Biochemist: The target is an ADF-H domain-containing protein from Pichiaceae, possibly just one domain of it: MEAQIYNIDSNTYEIKFEESEYPIDSINSLIEELPDNSPRFIILSYPFESKDGRKVNPLIFIYWRPSTSKQDNKMLFAGCLDLFKDQVSASKFIEIVDEEEFEDLVDQIMQ

The starting design is a 65-residue minibinder: MSEEEIFFEIMRRVGKSFREIIAKVKDPEAREIARRIALKVIIELAKAMEKYLEELAEEERRRRQ

Folding the sequences together gives this model.
Amino acid sequence: MEAQIYNIDSNTYEIKFEESEYPIDSINSLIEELPDNSPRFIILSYPFESKDGRKVNPLIFIYWRPSTSKQDNKMLFAGCLDLFKDQVSASKFIEIVDEEEFEDLVDQIMQ
Amino acid sequence: MSEEEIFFEIMRRVGKSFREIIAKVKDPEAREIARRIALKVIIELAKAMEKYLEELAEEERRRRQ
């Protein structure tokens, strides 16, 4: 699997790829790269074998929106969400508000 | 619904409306220009709303003194 994290630069008016210090190759490594109190947009490539034996590699849009986010960040990301979704041809959209919800993520992807 | 929840919903709807209008622009160069304008407007709106919420919170604290 691979993941890309995007942030918003409110000074340059851009939705920007945010480089990670380490490769994001697992759900746990993704969680480790996410801020506790700020939203992010995440594009996840998650290859798996479906129940009928097909190999699939869906592209998943994850909206990380922790409940502890500052109000300005919440509004900023909420406003930019649909423009960013339009740029990405993701097969699924998943909103996550706390780390525990990542426990259900793989099941949601494989539905 | 709190003022914060109302502003959050307004931001969601504004972003969706811009996306819908921009999607109708056929010329790729014009569409990219429109997208850049939309991002600037959305981001400035979010900043203005946050400033207003800060002013309300400050006014409420002053009244309690």

Where do they meet?

Structural biologist: Two binder helices lie against the target's helical stretch from Q71 to Q87, and the second also reaches target I8, S10, Y13 and I15. All structures and outcomes here are computed, with no experiment behind them.

Biochemist: Each step mutates the working design, the best binder so far. What about I10G, M11F and I43A?

Structural biologist: Binder I10 has no steady partner, M11 touches target M75 and G79, and I43 meets target I8, S10, Y13, L76 and C80. The step is predicted to be severely damaging. No reliable complex emerges. Glycine may weaken the helix, phenylalanine may crowd the interface, and alanine may leave a cavity.

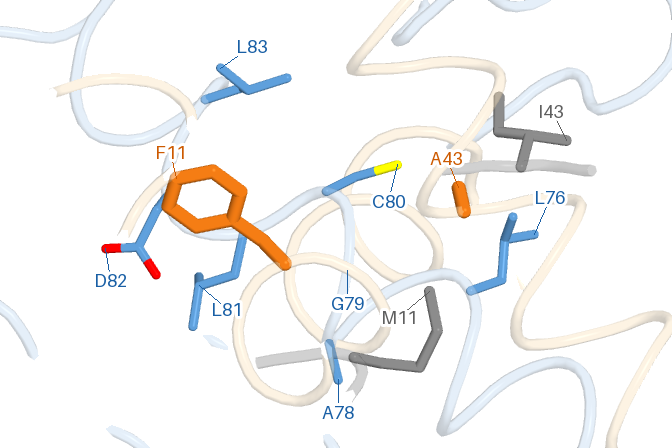
I43A and M11F overlaid on the earlier pose near target L76, G79 and C80, with old side chains gray, new ones orange and target residues blue. Dashes in these pictures mark polar contacts in a single prediction; the discussion ignores those that don't recur across predictions.

Biochemist: And F8W, A46P and E50P?

Structural biologist: F8 rests on target K74 and A78, A46 on target M75 and L76, and E50 beside target D72. These are predicted to be very damaging together. W8 keeps its partners, P46 adds target D72, and P50 loses contact. Two prolines probably distort the second helix.

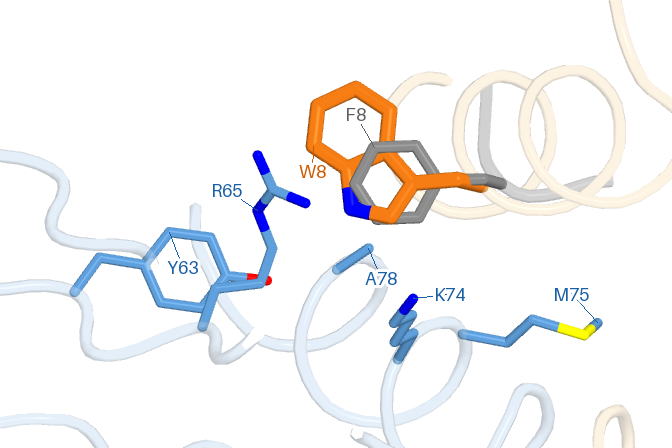
F8W beside target K74 and A78.

Biochemist: What does E4Q do?

Structural biologist: E4 touches target Q71 and makes a backbone hydrogen bond to it. The mutation is predicted to be tolerated, without gain, so it is not kept. Q4 retains the contact but not the bond, which therefore seems dispensable.

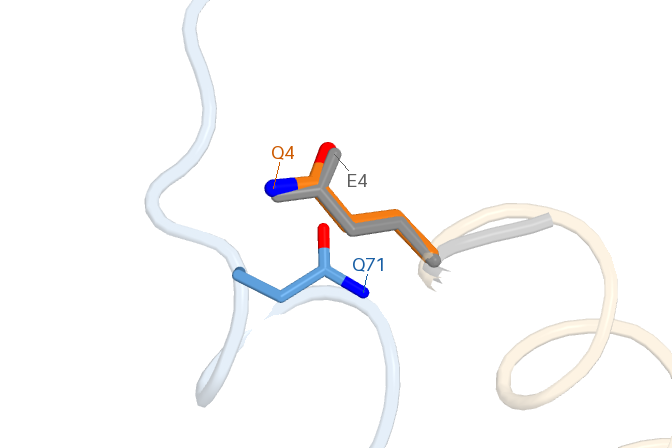
E4Q beside target Q71.

Biochemist: And I43W?

Structural biologist: I43 sits among target I8, S10, Y13, L76 and C80. Tryptophan is predicted to be tolerated, though not adopted. It reaches all of these except C80, suggesting room for a larger hydrophobic side chain.

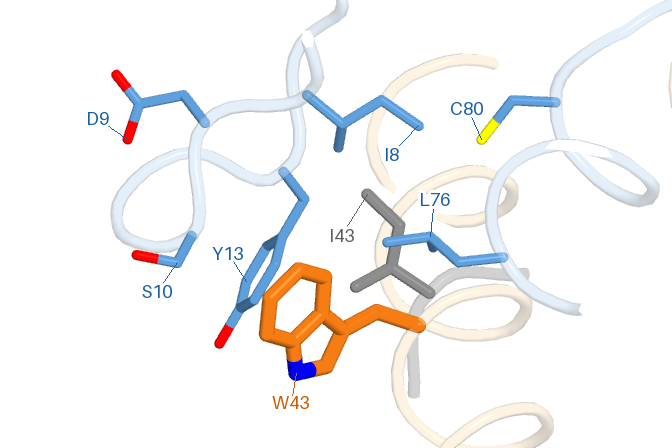
I43W among target I8, S10, Y13 and L76.

Biochemist: How about L39Q, I43E and E50R?

Structural biologist: L39 touches target I15, C80 and L83, I43 fills the neighboring patch, and E50 faces target D72. The combination is predicted to be highly damaging. Q39 only grazes the target, and E43 keeps just target Y13. R50 forms a salt bridge with target D72, but that apparently cannot offset putting polar groups against a greasy surface.

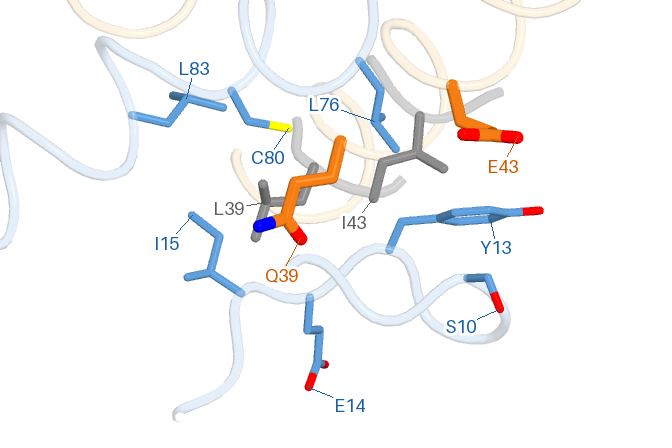
I43E and L39Q near target Y13, I15, C80 and L83.

Biochemist: What about L39I?

Structural biologist: Again, the leucine lies against target I15, C80 and L83. This mutation is predicted to be advantageous and enters the working design. I39 keeps target I15 and C80 and trades L83 for Y13 and E14, while binder R36 also reaches target E14. Branching closer to the backbone may suit this target strand better.

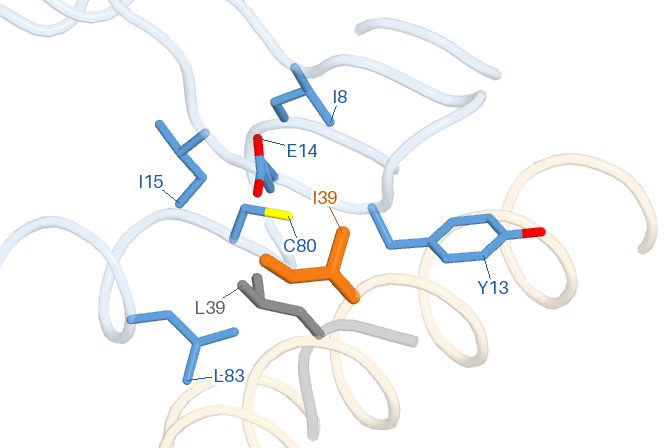
L39I among target Y13, E14, I15, C80 and L83.

Biochemist: And R19K?

Structural biologist: R19 lies against target D82 and D86. Lysine is predicted to be tolerated, with no advantage, so arginine stays. K19 meets both aspartates, suggesting that either positive side chain suits this acidic patch.

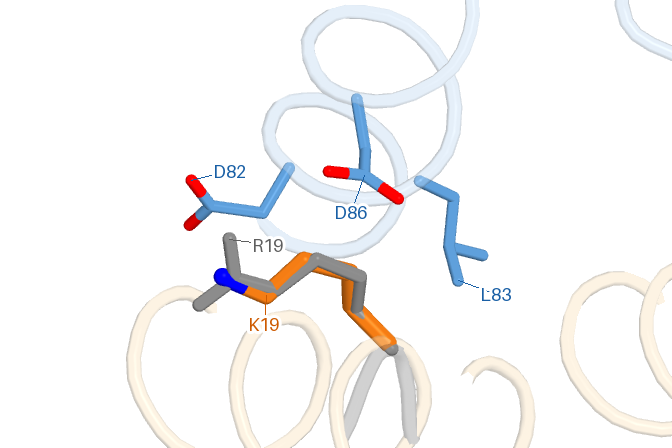
R19K beside target D82 and D86.

Biochemist: What happens with R36K?

Structural biologist: R36 forms a salt bridge with target E14 and a hydrogen bond to the backbone of target T12. The swap is predicted to be neutral and is not retained. K36 loses the hydrogen bond but preserves the salt bridge, which may be enough.

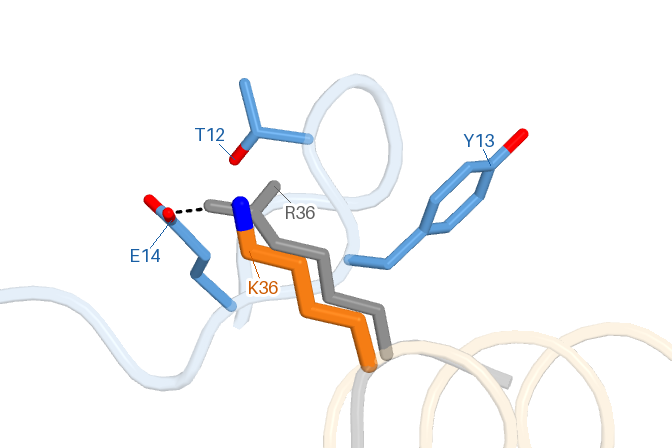
R36K beside target T12 and E14.

Biochemist: And F8L, F18K and A46V?

Structural biologist: F8 touches target R65 and A78, F18 brushes target L83, and A46 meets target D72, M75 and L76. This step is predicted to be severely damaging, leaving no dependable placement for the binder. Valine may crowd the interface, or lysine may disturb the binder's own packing.

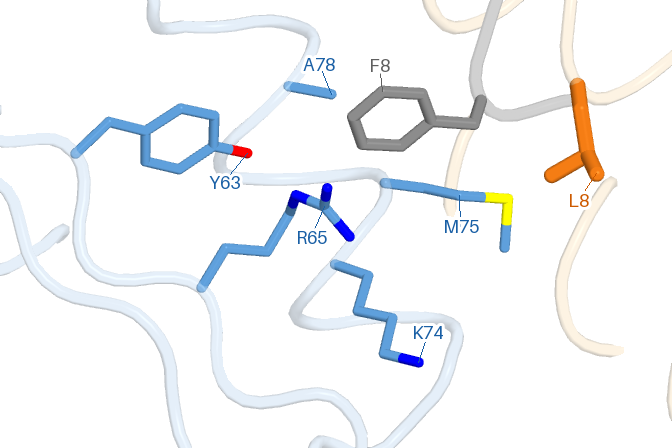
F8L overlaid on the earlier pose near target R65 and A78.

Biochemist: What of R12A, I39P and E50K?

Structural biologist: R12 touches target A78 and L81 and pairs with D82, near K85. I39 contacts target Y13, E14, I15 and C80, and E50 touches target D72. Together the mutations are predicted to be very damaging. The modelled complex is too uncertain to assign contacts. Proline within a helix is a plausible cause, though not isolated.

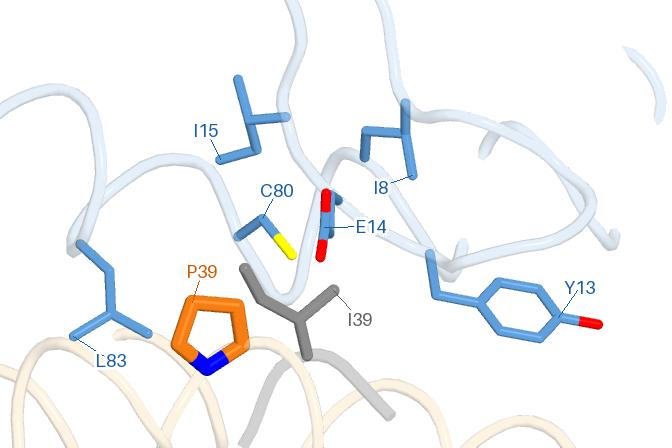
I39P near target Y13, E14, I15 and C80.

Biochemist: How do M11F, R12H and K40R fare?

Structural biologist: M11 covers target M75 and G79, R12 pairs with target D82, and K40 touches target Y13. The set is predicted to be strongly damaging. F11 keeps only target M75, H12 loses the salt bridge, and R40 still meets target Y13. A rigid ring may fit over the target's glycine less well than flexible methionine, but the lost charge could also matter.

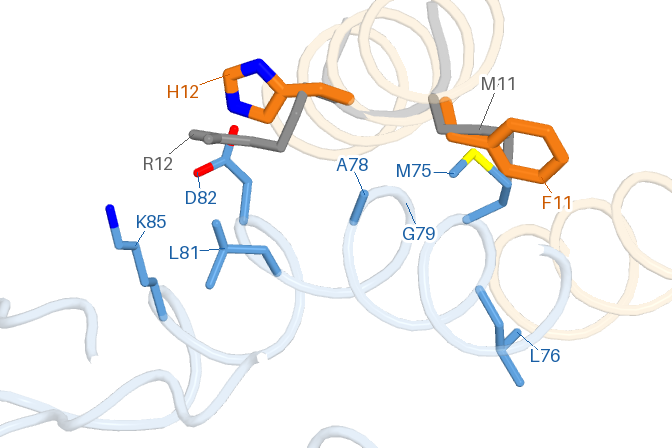
M11F and R12H near target M75, G79 and D82.

Biochemist: And I43M, E50G and E54D?

Structural biologist: I43 now touches target S10, Y13 and L76, E50 touches target D72, and E54 has no steady partner. The step is predicted to be advantageous, and all three carry forward. M43 keeps the same partners, G50 and D54 only skim the target, and binder E4 and M11 gain target K74 and A78, respectively. Methionine's flexibility or removing an acid beside target D72 may help, but their effects cannot be separated.

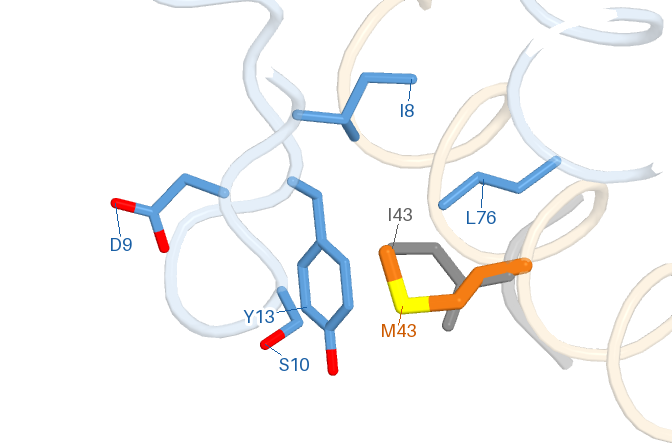
I43M among target S10, Y13 and L76.

Biochemist: What about F7V, F8E and R36K?

Structural biologist: F7 touches target M75, F8 meets target Y63, R65 and A78, and R36 lies on target E14. This trio is predicted to be advantageous and joins the working design. V7 still touches target M75, as does E8, which forms a salt bridge with target R65 despite the nearby target E95. K36 pairs with target E14, and binder R12 switches from target D82 to E95. Better charge pairing is a likely reason, although R36K alone makes no difference in the earlier step.

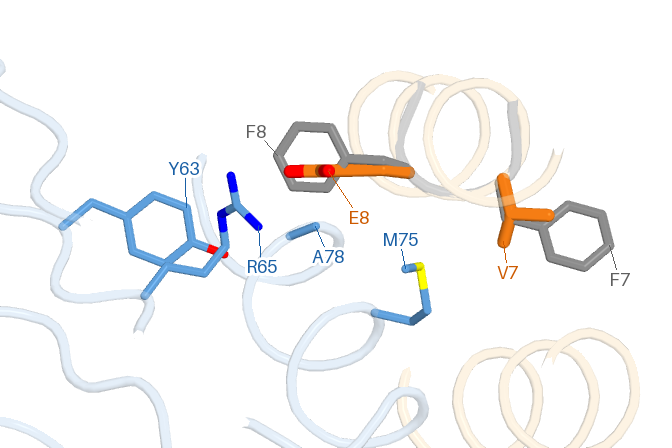
F8E and F7V near target Y63, R65, M75 and A78.

Biochemist: What does A46F do?

Structural biologist: A46 nestles against target M75 and L76. On its own, this mutation is predicted to be severely damaging. F46 adds target Y13 and D72, but binder E4, E8 and M11 each lose an interaction. The ring probably wedges the binder out of position, so touching more residues need not mean fitting better.

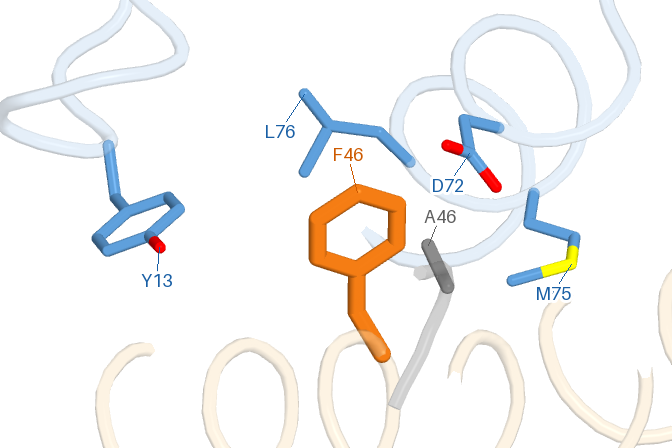
A46F among target Y13, D72, M75 and L76.

Biochemist: And K16I, K36M and L53D?

Structural biologist: K16 touches target D82, K36 pairs with target E14, and L53 rests on target Q71. These changes are predicted to be highly damaging, and no trustworthy arrangement results. Removing two positive charges facing acids while adding a negative one may spoil the electrostatic match.

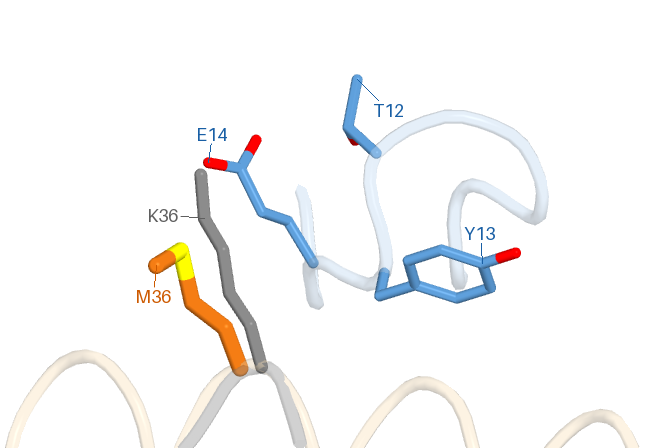
K36M overlaid on the earlier pose near target T12, Y13 and E14.

Biochemist: How about E4S, R19L and L53N?

Structural biologist: E4 and R19 form salt bridges with target K74 and D82, respectively, and L53 touches target Q71. The step is predicted to be very damaging. S4 hydrogen-bonds to target Q71, N53 hardly reaches it, and L19 lies on target D82, L83 and D86. Both original bridges disappear, and binder M11 loses target A78 and G79, which together may explain the decline.

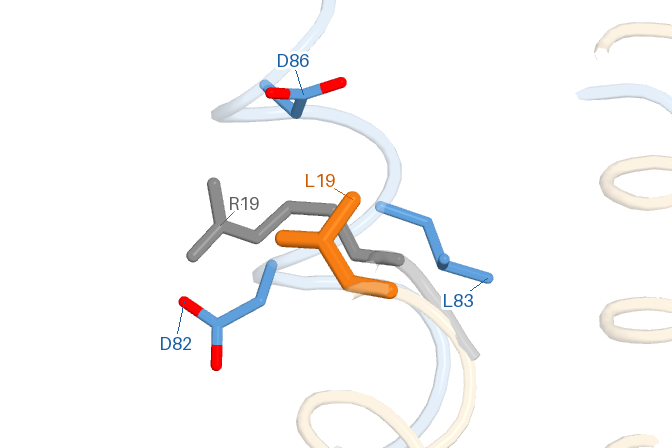
R19L beside target D82, L83 and D86.

Biochemist: And K16H, E32R and R35S?

Structural biologist: K16 touches target D82, E32 sits near target E14, and R35 hydrogen-bonds to target Q87 and the backbone of target L83. This is predicted to be damaging, though less drastically, and is set aside. H16 hydrogen-bonds to target D82, while R32 and S35 make no lasting contact. Losing the bonds from R35 probably outweighs any relief of repulsion.

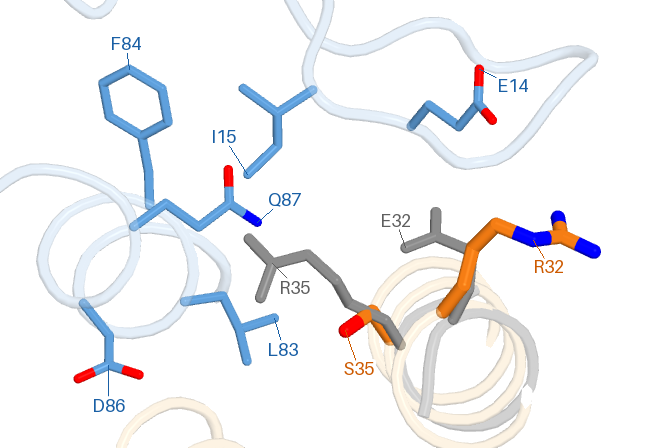
R35S and E32R near target E14, L83 and Q87.

Biochemist: Which design comes out best overall?

Structural biologist: The one carrying F7V, F8E, R36K, L39I, I43M, E50G and E54D. Its interface is confidently modelled and predicted to be far better than the starting one: MSEEEIVEEIMRRVGKSFREIIAKVKDPEAREIARKIAIKVIMELAKAMGKYLDELAEEERRRRQ

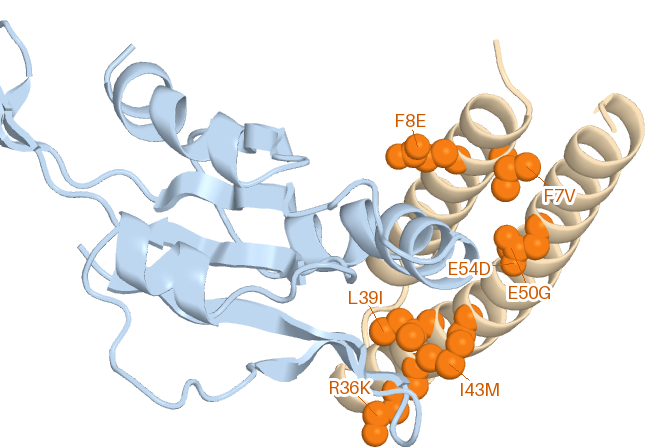
The whole final complex, with the target pale blue, the binder pale orange and side chains that differ from the start as orange spheres.

Biochemist: So what does this target want from a binder?

Structural biologist: The predictions favor a closely fitted hydrophobic center. Binder M11 lies over target M75, A78 and G79, I39 against the target strand around I15, and I42 on target L76, G79 and C80. Binder position 43 accepts isoleucine, methionine or tryptophan, whereas position 46 seems to need something as small as alanine.

Around that center, they favor complementary charges: acids at binder 4 and 8 facing target K74 and R65, although glutamine is tolerated at 4, and bases at binder 12, 19 and 36 facing target E95, D82 and E14. Binder R35 adds hydrogen bonds around target Q87.

They disfavor bulk at binder 46 most clearly. With less certainty, because those mutations come in groups, they also argue against helical prolines, phenylalanine at 11, polar side chains at 39 and 43, and stripping away the basic residues that face the target's acids.